Engineer: An arginine beside a patch of leucine and phenylalanine side chains marks this site on the target, an ATP-binding cassette domain-containing protein.

The target is: MSAAFAPGALTAVTGPSGSGKSTLLYVLGLLVRPTAGDVLWDGVPTQGLTDLERSRIRARDIGFVFQDALLDPARSILENVCDAGLFAGMDRAVQVERAQVLLGRFGVEHRASHRPGEISGGQAQRVALCRALLTSPRVVLGDEPTGNLDAESARVVWDALRDHARTGATVVVATHDERLADTADHRLVLP

The starting 88-residue minibinder is: MSEEALRIEKELLDELQEGTLKSFNIILGLSPSDKDEDSLEARHDAILYYLAFRYFFLLTGERHGYSKEEIKKIVDEFDKKAAEVLKK

Modelled complex:
Amino acid sequence: MSAAFAPGALTAVTGPSGSGKSTLLYVLGLLVRPTAGDVLWDGVPTQGLTDLERSRIRARDIGFVFQDALLDPARSILENVCDAGLFAGMDRAVQVERAQVLLGRFGVEHRASHRPGEISGGQAQRVALCRALLTSPRVVLGDEPTGNLDAESARVVWDALRDHARTGATVVVATHDERLADTADHRLVLP
Amino acid sequence: MSEEALRIEKELLDELQEGTLKSFNIILGLSPSDKDEDSLEARHDAILYYLAFRYFFLLTGERHGYSKEEIKKIVDEFDKKAAEVLKK
Repeated sequence: MSAAFAPGALTAVTGPSGSGKSTLLYVLGLLVRPTAGDVLWDGVPTQGLTDLERSRIRARDIGFVFQDALLDPARSILENVCDAGLFAGMDRAVQVERAQVLLGRFGVEHRASHRPGEISGGQAQRVALCRALLTSPRVVLGDEPTGNLDAESARVVWDALRDHARTGATVVVATHDERLADTADHRLVLP
Repeated sequence: MSEEALRIEKELLDELQEGTLKSFNIILGLSPSDKDEDSLEARHDAILYYLAFRYFFLLTGERHGYSKEEIKKIVDEFDKKAAEVLKK
């Protein structure tokens, strides 16, 4: 199939389990190659990129949010968020300052020195969101990022993703939540 | 789920697993590289591939003939390897 994902917009990708939502996201995230066709980044084919060039795009330009937060349990909340900045080449002081702003924005700043085992699943997902947003990525990909959350926490995460899109980023979220998907700027329904 | 869709899903699962193992090997020094820049990119890739593989395998593995016990065993093995490879 061919699809375009607009900068400045959140696109919800919907469809039944096994419809290829995750495959689409991981192809868009340059983790896997499409079986046929190509992913165009600003109109430029990505199949000609070296492995290193693809790795740099993932580190600097793409934020990932998975259904499980999957934080490193050996590191503090602040350290988990700052790792995105390390991989993107951000100055350490900037990493810490921006991480603290993001943690404050999502109401988890009081947990900055805690470890993942000391916070709730909803708090962990907000931390994973901070990690994904730290570099102000041009693309954010969410694979069921609200799937394990209660309605209030799901709205917080969803609204944060839409707010990021409003800064000019391209945001694509795979979700089975039709109520949230109805609030997206665009919807792509997989068969 | 069609046979075509199952085949494509299995290819994704296998590719994520292979990408994870390749990323681990780069960190372990089993691949030639410039150290500092490749080290950071390789570490980030290892984290991303590991997280994607772990999630996707837990989600889909039974559909592809793995028992719950086999999935747990494989995930535990990858968790141990990731902890060893990615520790500071």

Analyst: Every structure and binding outcome here is predicted, not measured. Each trial mutates the best binder so far, the reference, and is compared with it.

Engineer: H44, on binder helix 2, rests against target R58, A59 and F87. What is the net effect of H44F on binding?

Analyst: A predicted net loss. Phenylalanine keeps the same neighbours, so the contacts alone don't explain it. Histidine's polarity may suit the nearby arginine better.

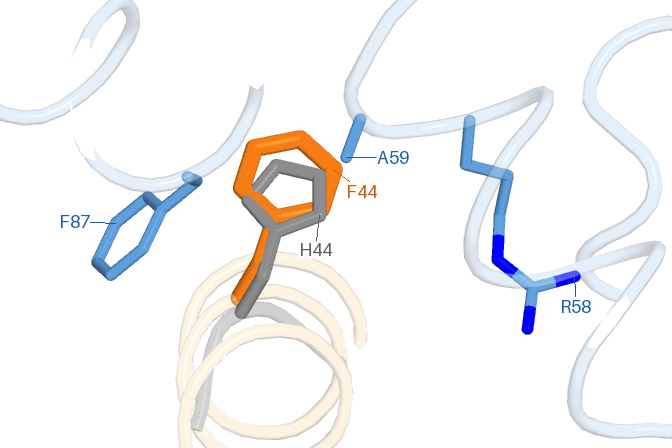
H44F is shown with the old side chain gray, the new one orange, and target R58, A59 and F87 blue. Each close-up shows one of several predicted models, with close polar atoms joined by dashes; a bond that most other predictions lack is treated as absent in the text.

Engineer: On helix 2, D45 hydrogen-bonds to target S55 and salt-bridges to R58, while binder A52 touches target F66. How does D45R+A52S alter the interaction?

Analyst: It is predicted to be greatly diminished, with no reliable binding arrangement. Placing arginine opposite arginine is a plausible cause, though serine could contribute.

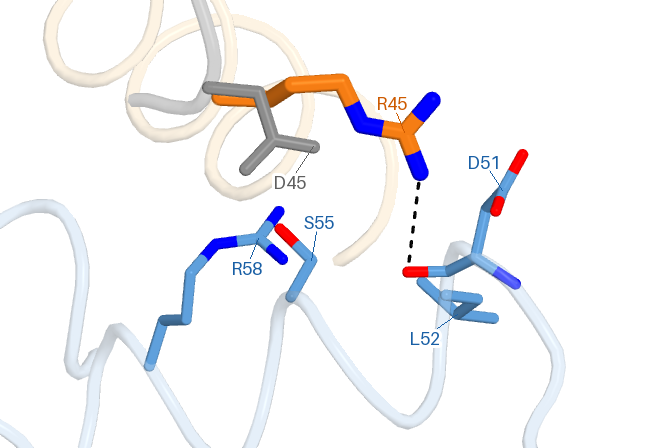
D45R is shown with target D51, L52, S55 and R58.

Engineer: L40F+D45H changes that aspartate and a helix 2 leucine touching target L86 and F87. Which way does binding move?

Analyst: Sharply downward in the prediction, which cannot place the binder confidently. Both pairs removing binder D45 fare badly, suggesting its charge matters, but neither isolates it.

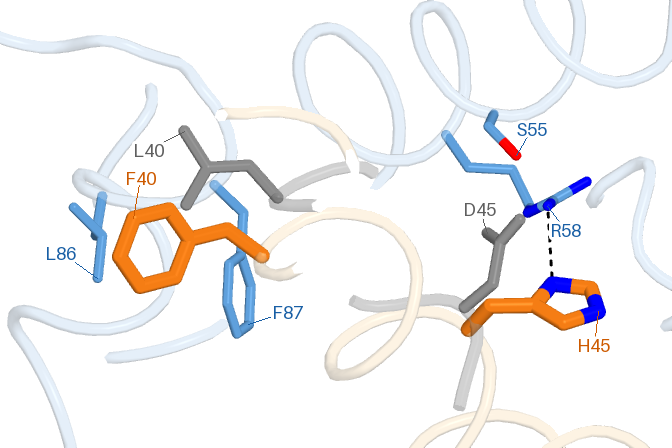
L40F+D45H is shown with target S55, R58, L86 and F87.

Engineer: Also on helix 2, R43 grazes target F87, and L48 sits against target L31, R58 and F64. What is the net effect of R43Y+L48E?

Analyst: A large predicted loss. Tyrosine settles against target F87, but glutamate only skims the leucine's pocket. A charge among those mostly hydrophobic residues is probably costly.

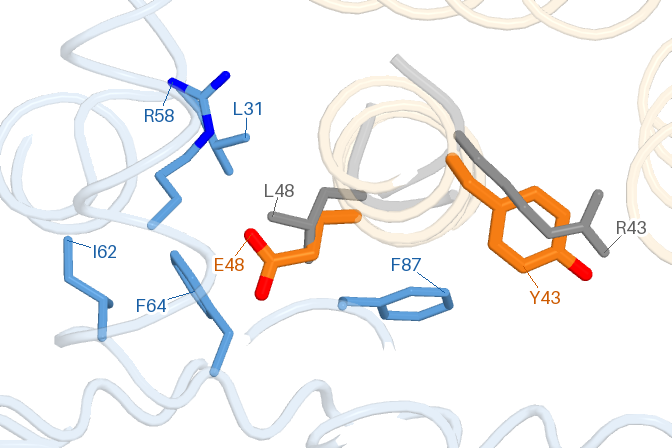
R43Y+L48E is shown with target L31, R58, I62, F64 and F87.

Engineer: Binder A52 touches target F66, and F56, a turn later, touches target S22. How does A52G+F56P alter the interaction?

Analyst: The modelled interaction is greatly diminished, and no dependable complex emerges. Glycine and proline both tend to destabilize helices, so helix 2 may suffer.

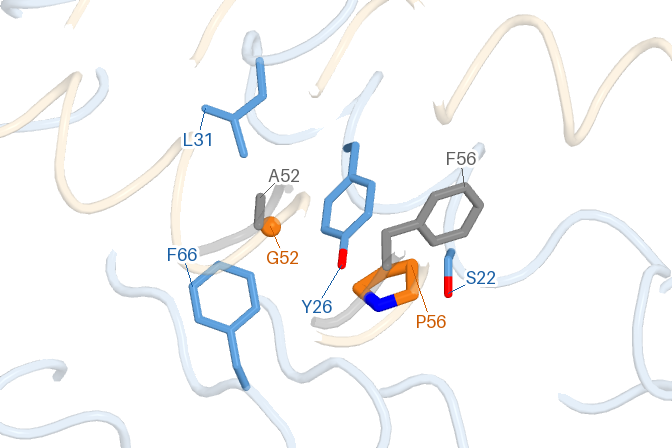
A52G+F56P is shown with target S22, Y26, L31 and F66.

Engineer: L48Y+L51Q replaces the pocket leucine and a helix 2 neighbour touching target L70. In what direction does binding move?

Analyst: Steeply downward, as computed, leaving the binder's placement uncertain. Tyrosine may crowd the pocket, while glutamine may weaken hydrophobic packing.

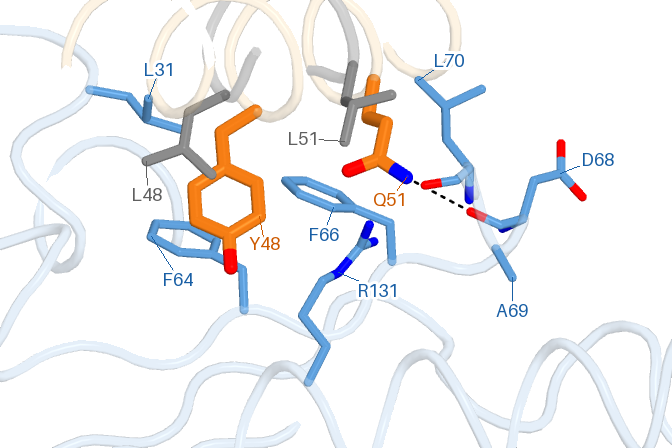
L48Y+L51Q is shown with target L31, F64, F66 and L70.

Engineer: Binder L40 lies against target L86 and F87. What is the net effect of L40V alone?

Analyst: Essentially none is predicted, so the reference stays. Valine retains contact with target F87, suggesting a smaller hydrophobic residue suffices.

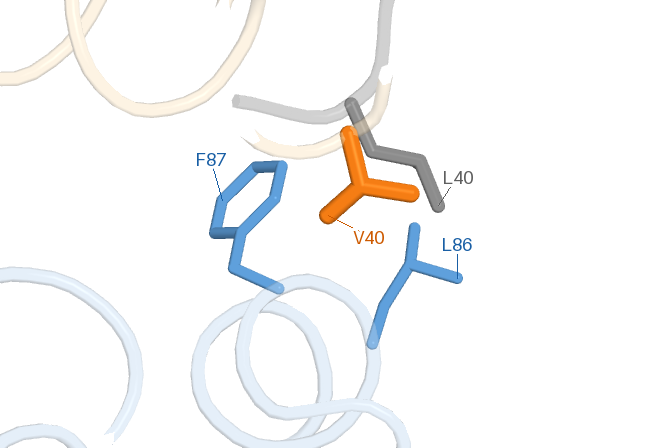
L40V is shown with target L86 and F87.

Engineer: E11, on binder helix 1, brushes target T35. How does E11R+L48A, which also shortens the pocket leucine, alter the interaction?

Analyst: It is diminished in the prediction. Arginine hydrogen-bonds to target T35 and the R33 backbone, but alanine scarcely reaches target L31 and F66. The underfilled pocket probably outweighs the added bonds.

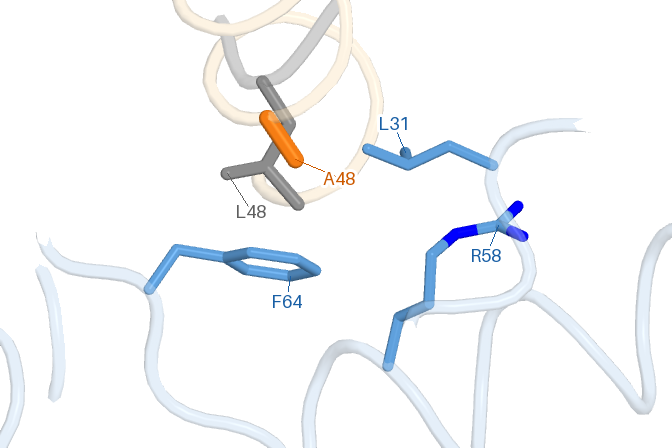
L48A is shown with target L31, R58 and F64.

Engineer: E41, on helix 2, contacts target L52, S55 and R56, forming a salt bridge with the last. Which way does E41L move binding?

Analyst: Upward, by prediction, and this becomes the reference. Leucine lies against target S55 and R56, while binder E37 gains a salt bridge to target R60. Covering the hydrocarbon stem of R56 may be worth more here than pairing with its charge.

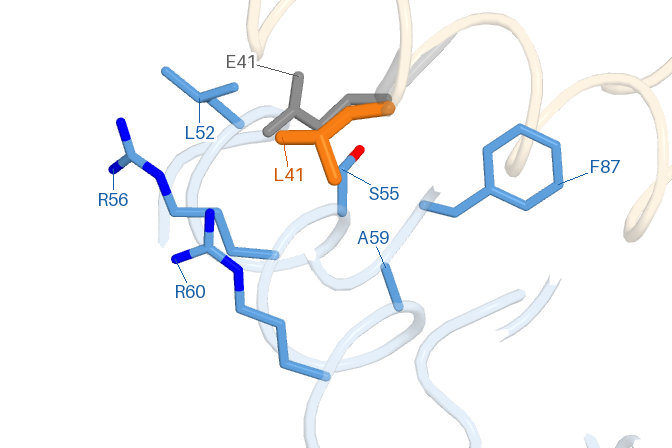
E41L is shown with target L52, S55, R56 and R60.

Engineer: On helix 1, L12 touches target T23, Y26 and V32, while binder L40 now touches target L86. What is the net effect of L12F+L40W?

Analyst: No appreciable effect is predicted, so neither is kept. Phenylalanine meets target T23, V27, V32 and T35, and tryptophan spans target L86 and F87. Both positions seem to accommodate bulk.

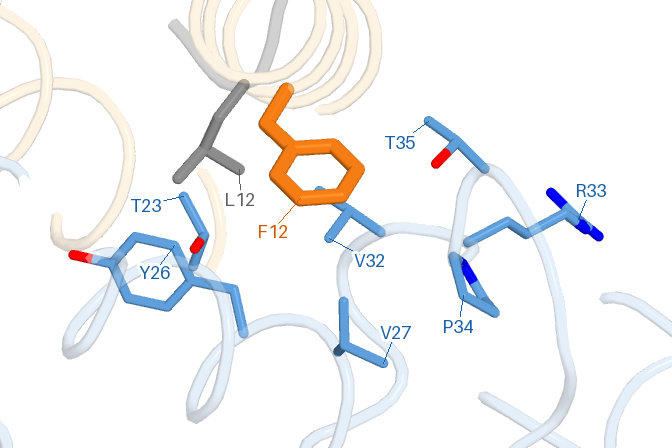
L12F is shown with target T23, Y26, V27, V32 and T35.

Engineer: L16, on helix 1, leans on target Y26, and D38, on helix 2, grazes target L52. How does L16W+D38F alter the interaction?

Analyst: The computed interaction is greatly diminished. Tryptophan shifts to target L31 and V32, phenylalanine finds no stable partner, and binder M1, L12 and E15 lose contacts. The large indole may displace helix 1.

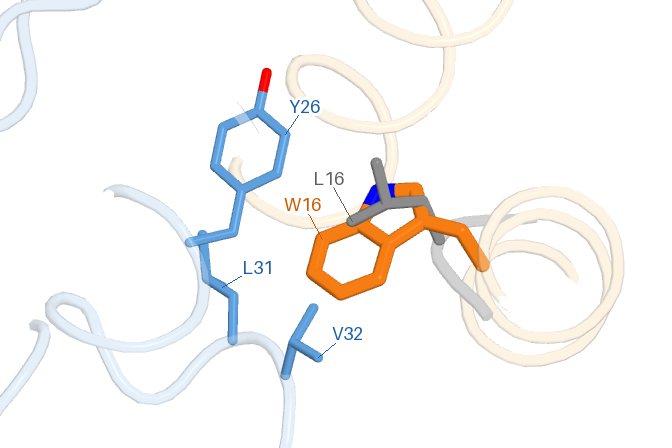
L16W is shown with target Y26, L31 and V32.

Engineer: E11R+L16R changes that same leucine and the glutamate near target T35. Where does binding go?

Analyst: Far downward in the model. Both arginines make only glancing contact, and binder L12 and E15 come off target V32. Position 16 may need leucine's size and hydrophobicity, though it never changes alone.

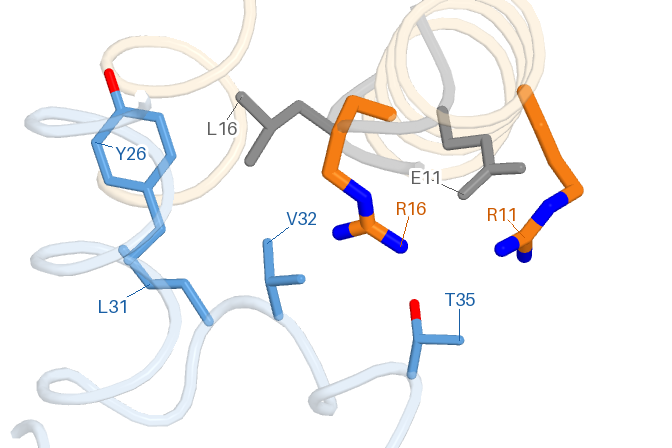
E11R+L16R is shown with target Y26, L31, V32 and T35.

Engineer: Binder L51 now contacts target F66 and L70, and binder F56 contacts target S22 and Y26. What is the net effect of L51Y+F56T?

Analyst: Predicted binding is about the same, and the reference stands. Tyrosine keeps the packing and hydrogen-bonds to the target's L70 backbone, while threonine only brushes target Y26. A gain and a loss may cancel.

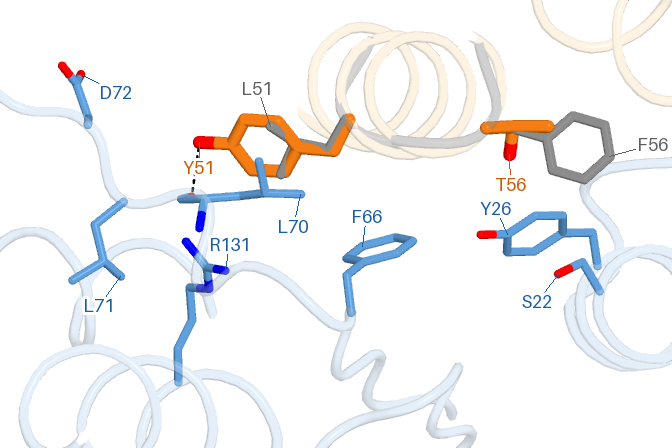
L51Y+F56T is shown with target S22, Y26, F66 and L70.

Engineer: Y55, on helix 2, hydrogen-bonds to target Q67 and touches D143. Binder L12 still meets target T23, Y26 and V32. How does L12A+Y55R alter the interaction?

Analyst: It is predicted to be enhanced, and both mutations join the reference. Arginine keeps the bond to target Q67, contacts F66 and salt-bridges to D143. Alanine retains only target V32. The new charge pair is the likelier cause, but it isn't tested separately.

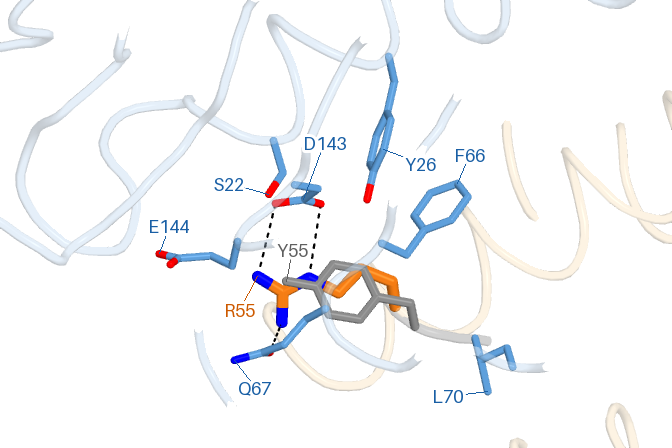
Y55R is shown with target F66, Q67, D143 and E144.

Engineer: M1, in the binder's opening loop, touches target G18, and binder L41 rests on target S55 and R56. Which way does M1L+L41E move binding?

Analyst: Sharply downward, as predicted. Binder L1 has no lasting contact, while glutamate restores the salt bridge to target R56. That fits the earlier preference for leucine at 41, although losing methionine may add to the drop.

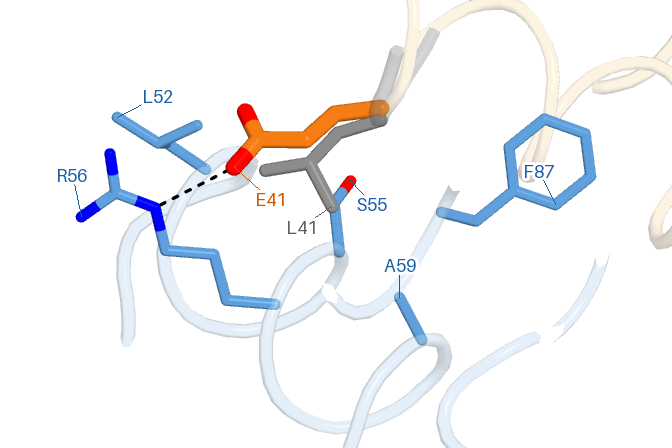
L41E is shown with target L52, S55 and R56.

Engineer: Binder D38 skims target L52, and R63, far along helix 2, hydrogen-bonds to target S17. What is the net effect of D38Y+R63D?

Analyst: Practically none in the prediction, so neither is carried forward. Neither new residue holds a target contact, suggesting that hydrogen bond is dispensable.

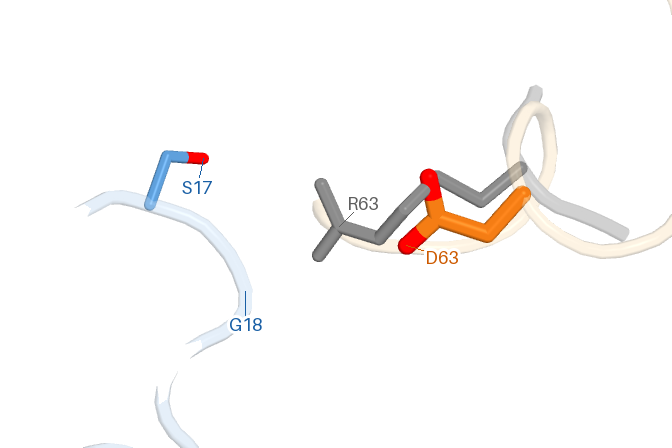
R63D is shown with target S17 and G18.

Engineer: Binder L51 sits against target F66 and L70, while the binder's own L86, on helix 3, has no consistent partner. How does L51M+L86R alter the interaction?

Analyst: The modelled interaction is enhanced, and both are kept. Methionine retains those contacts and reaches target R131. Arginine hydrogen-bonds to the target's L70 backbone and touches D72, despite the like charge of R131 nearby. Binder R54 also gains a salt bridge to target D68. The broader contact probably helps, and either mutation could be responsible.

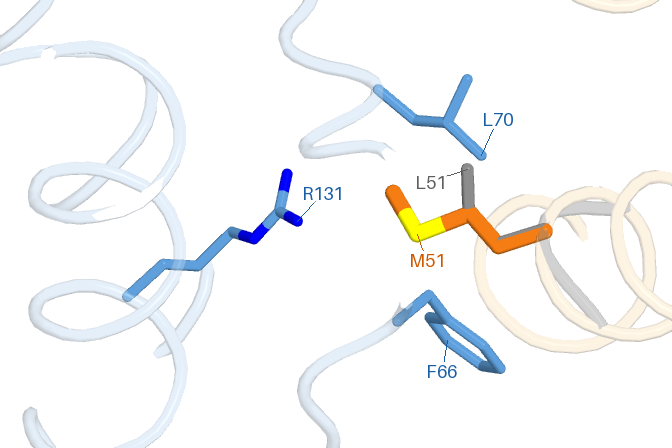
L51M is shown with target F66, L70 and R131.

Engineer: Which design ranks highest overall?

Analyst: The one carrying L12A+E41L+L51M+Y55R+L86R. It is predicted to bind far better than the start, with a confidently modelled interface.

Its sequence is: MSEEALRIEKEALDELQEGTLKSFNIILGLSPSDKDEDSLLARHDAILYYMAFRRFFLLTGERHGYSKEEIKKIVDEFDKKAAEVRKK

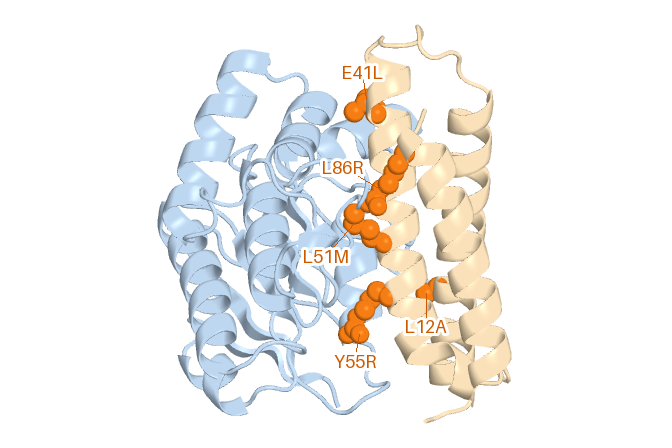
The final complex shows the target pale blue, the binder pale orange, and side chains differing from the start as orange spheres.

Engineer: What does this target want from a binder?

Analyst: The predictions favor an interface carried by helix 2: leucine at 48 in the pocket of target L31, F64 and F66, aspartate at 45 facing target R58, histidine at 44, and leucine at 41 along target R56. They also favor arginine at 55 beside target D143, methionine at 51 with arginine at 86 around target L70, and leucine at 16 against target Y26. Apart from 41 and 44, these preferences are inferred from paired mutations.

Binder positions 12, 40 and 63 appear more forgiving. The predictions argue against phenylalanine at 44, glutamate at 41, losing the acid at 45, charging or resizing 48, tryptophan or arginine at 16, and helix-breaking residues in helix 2.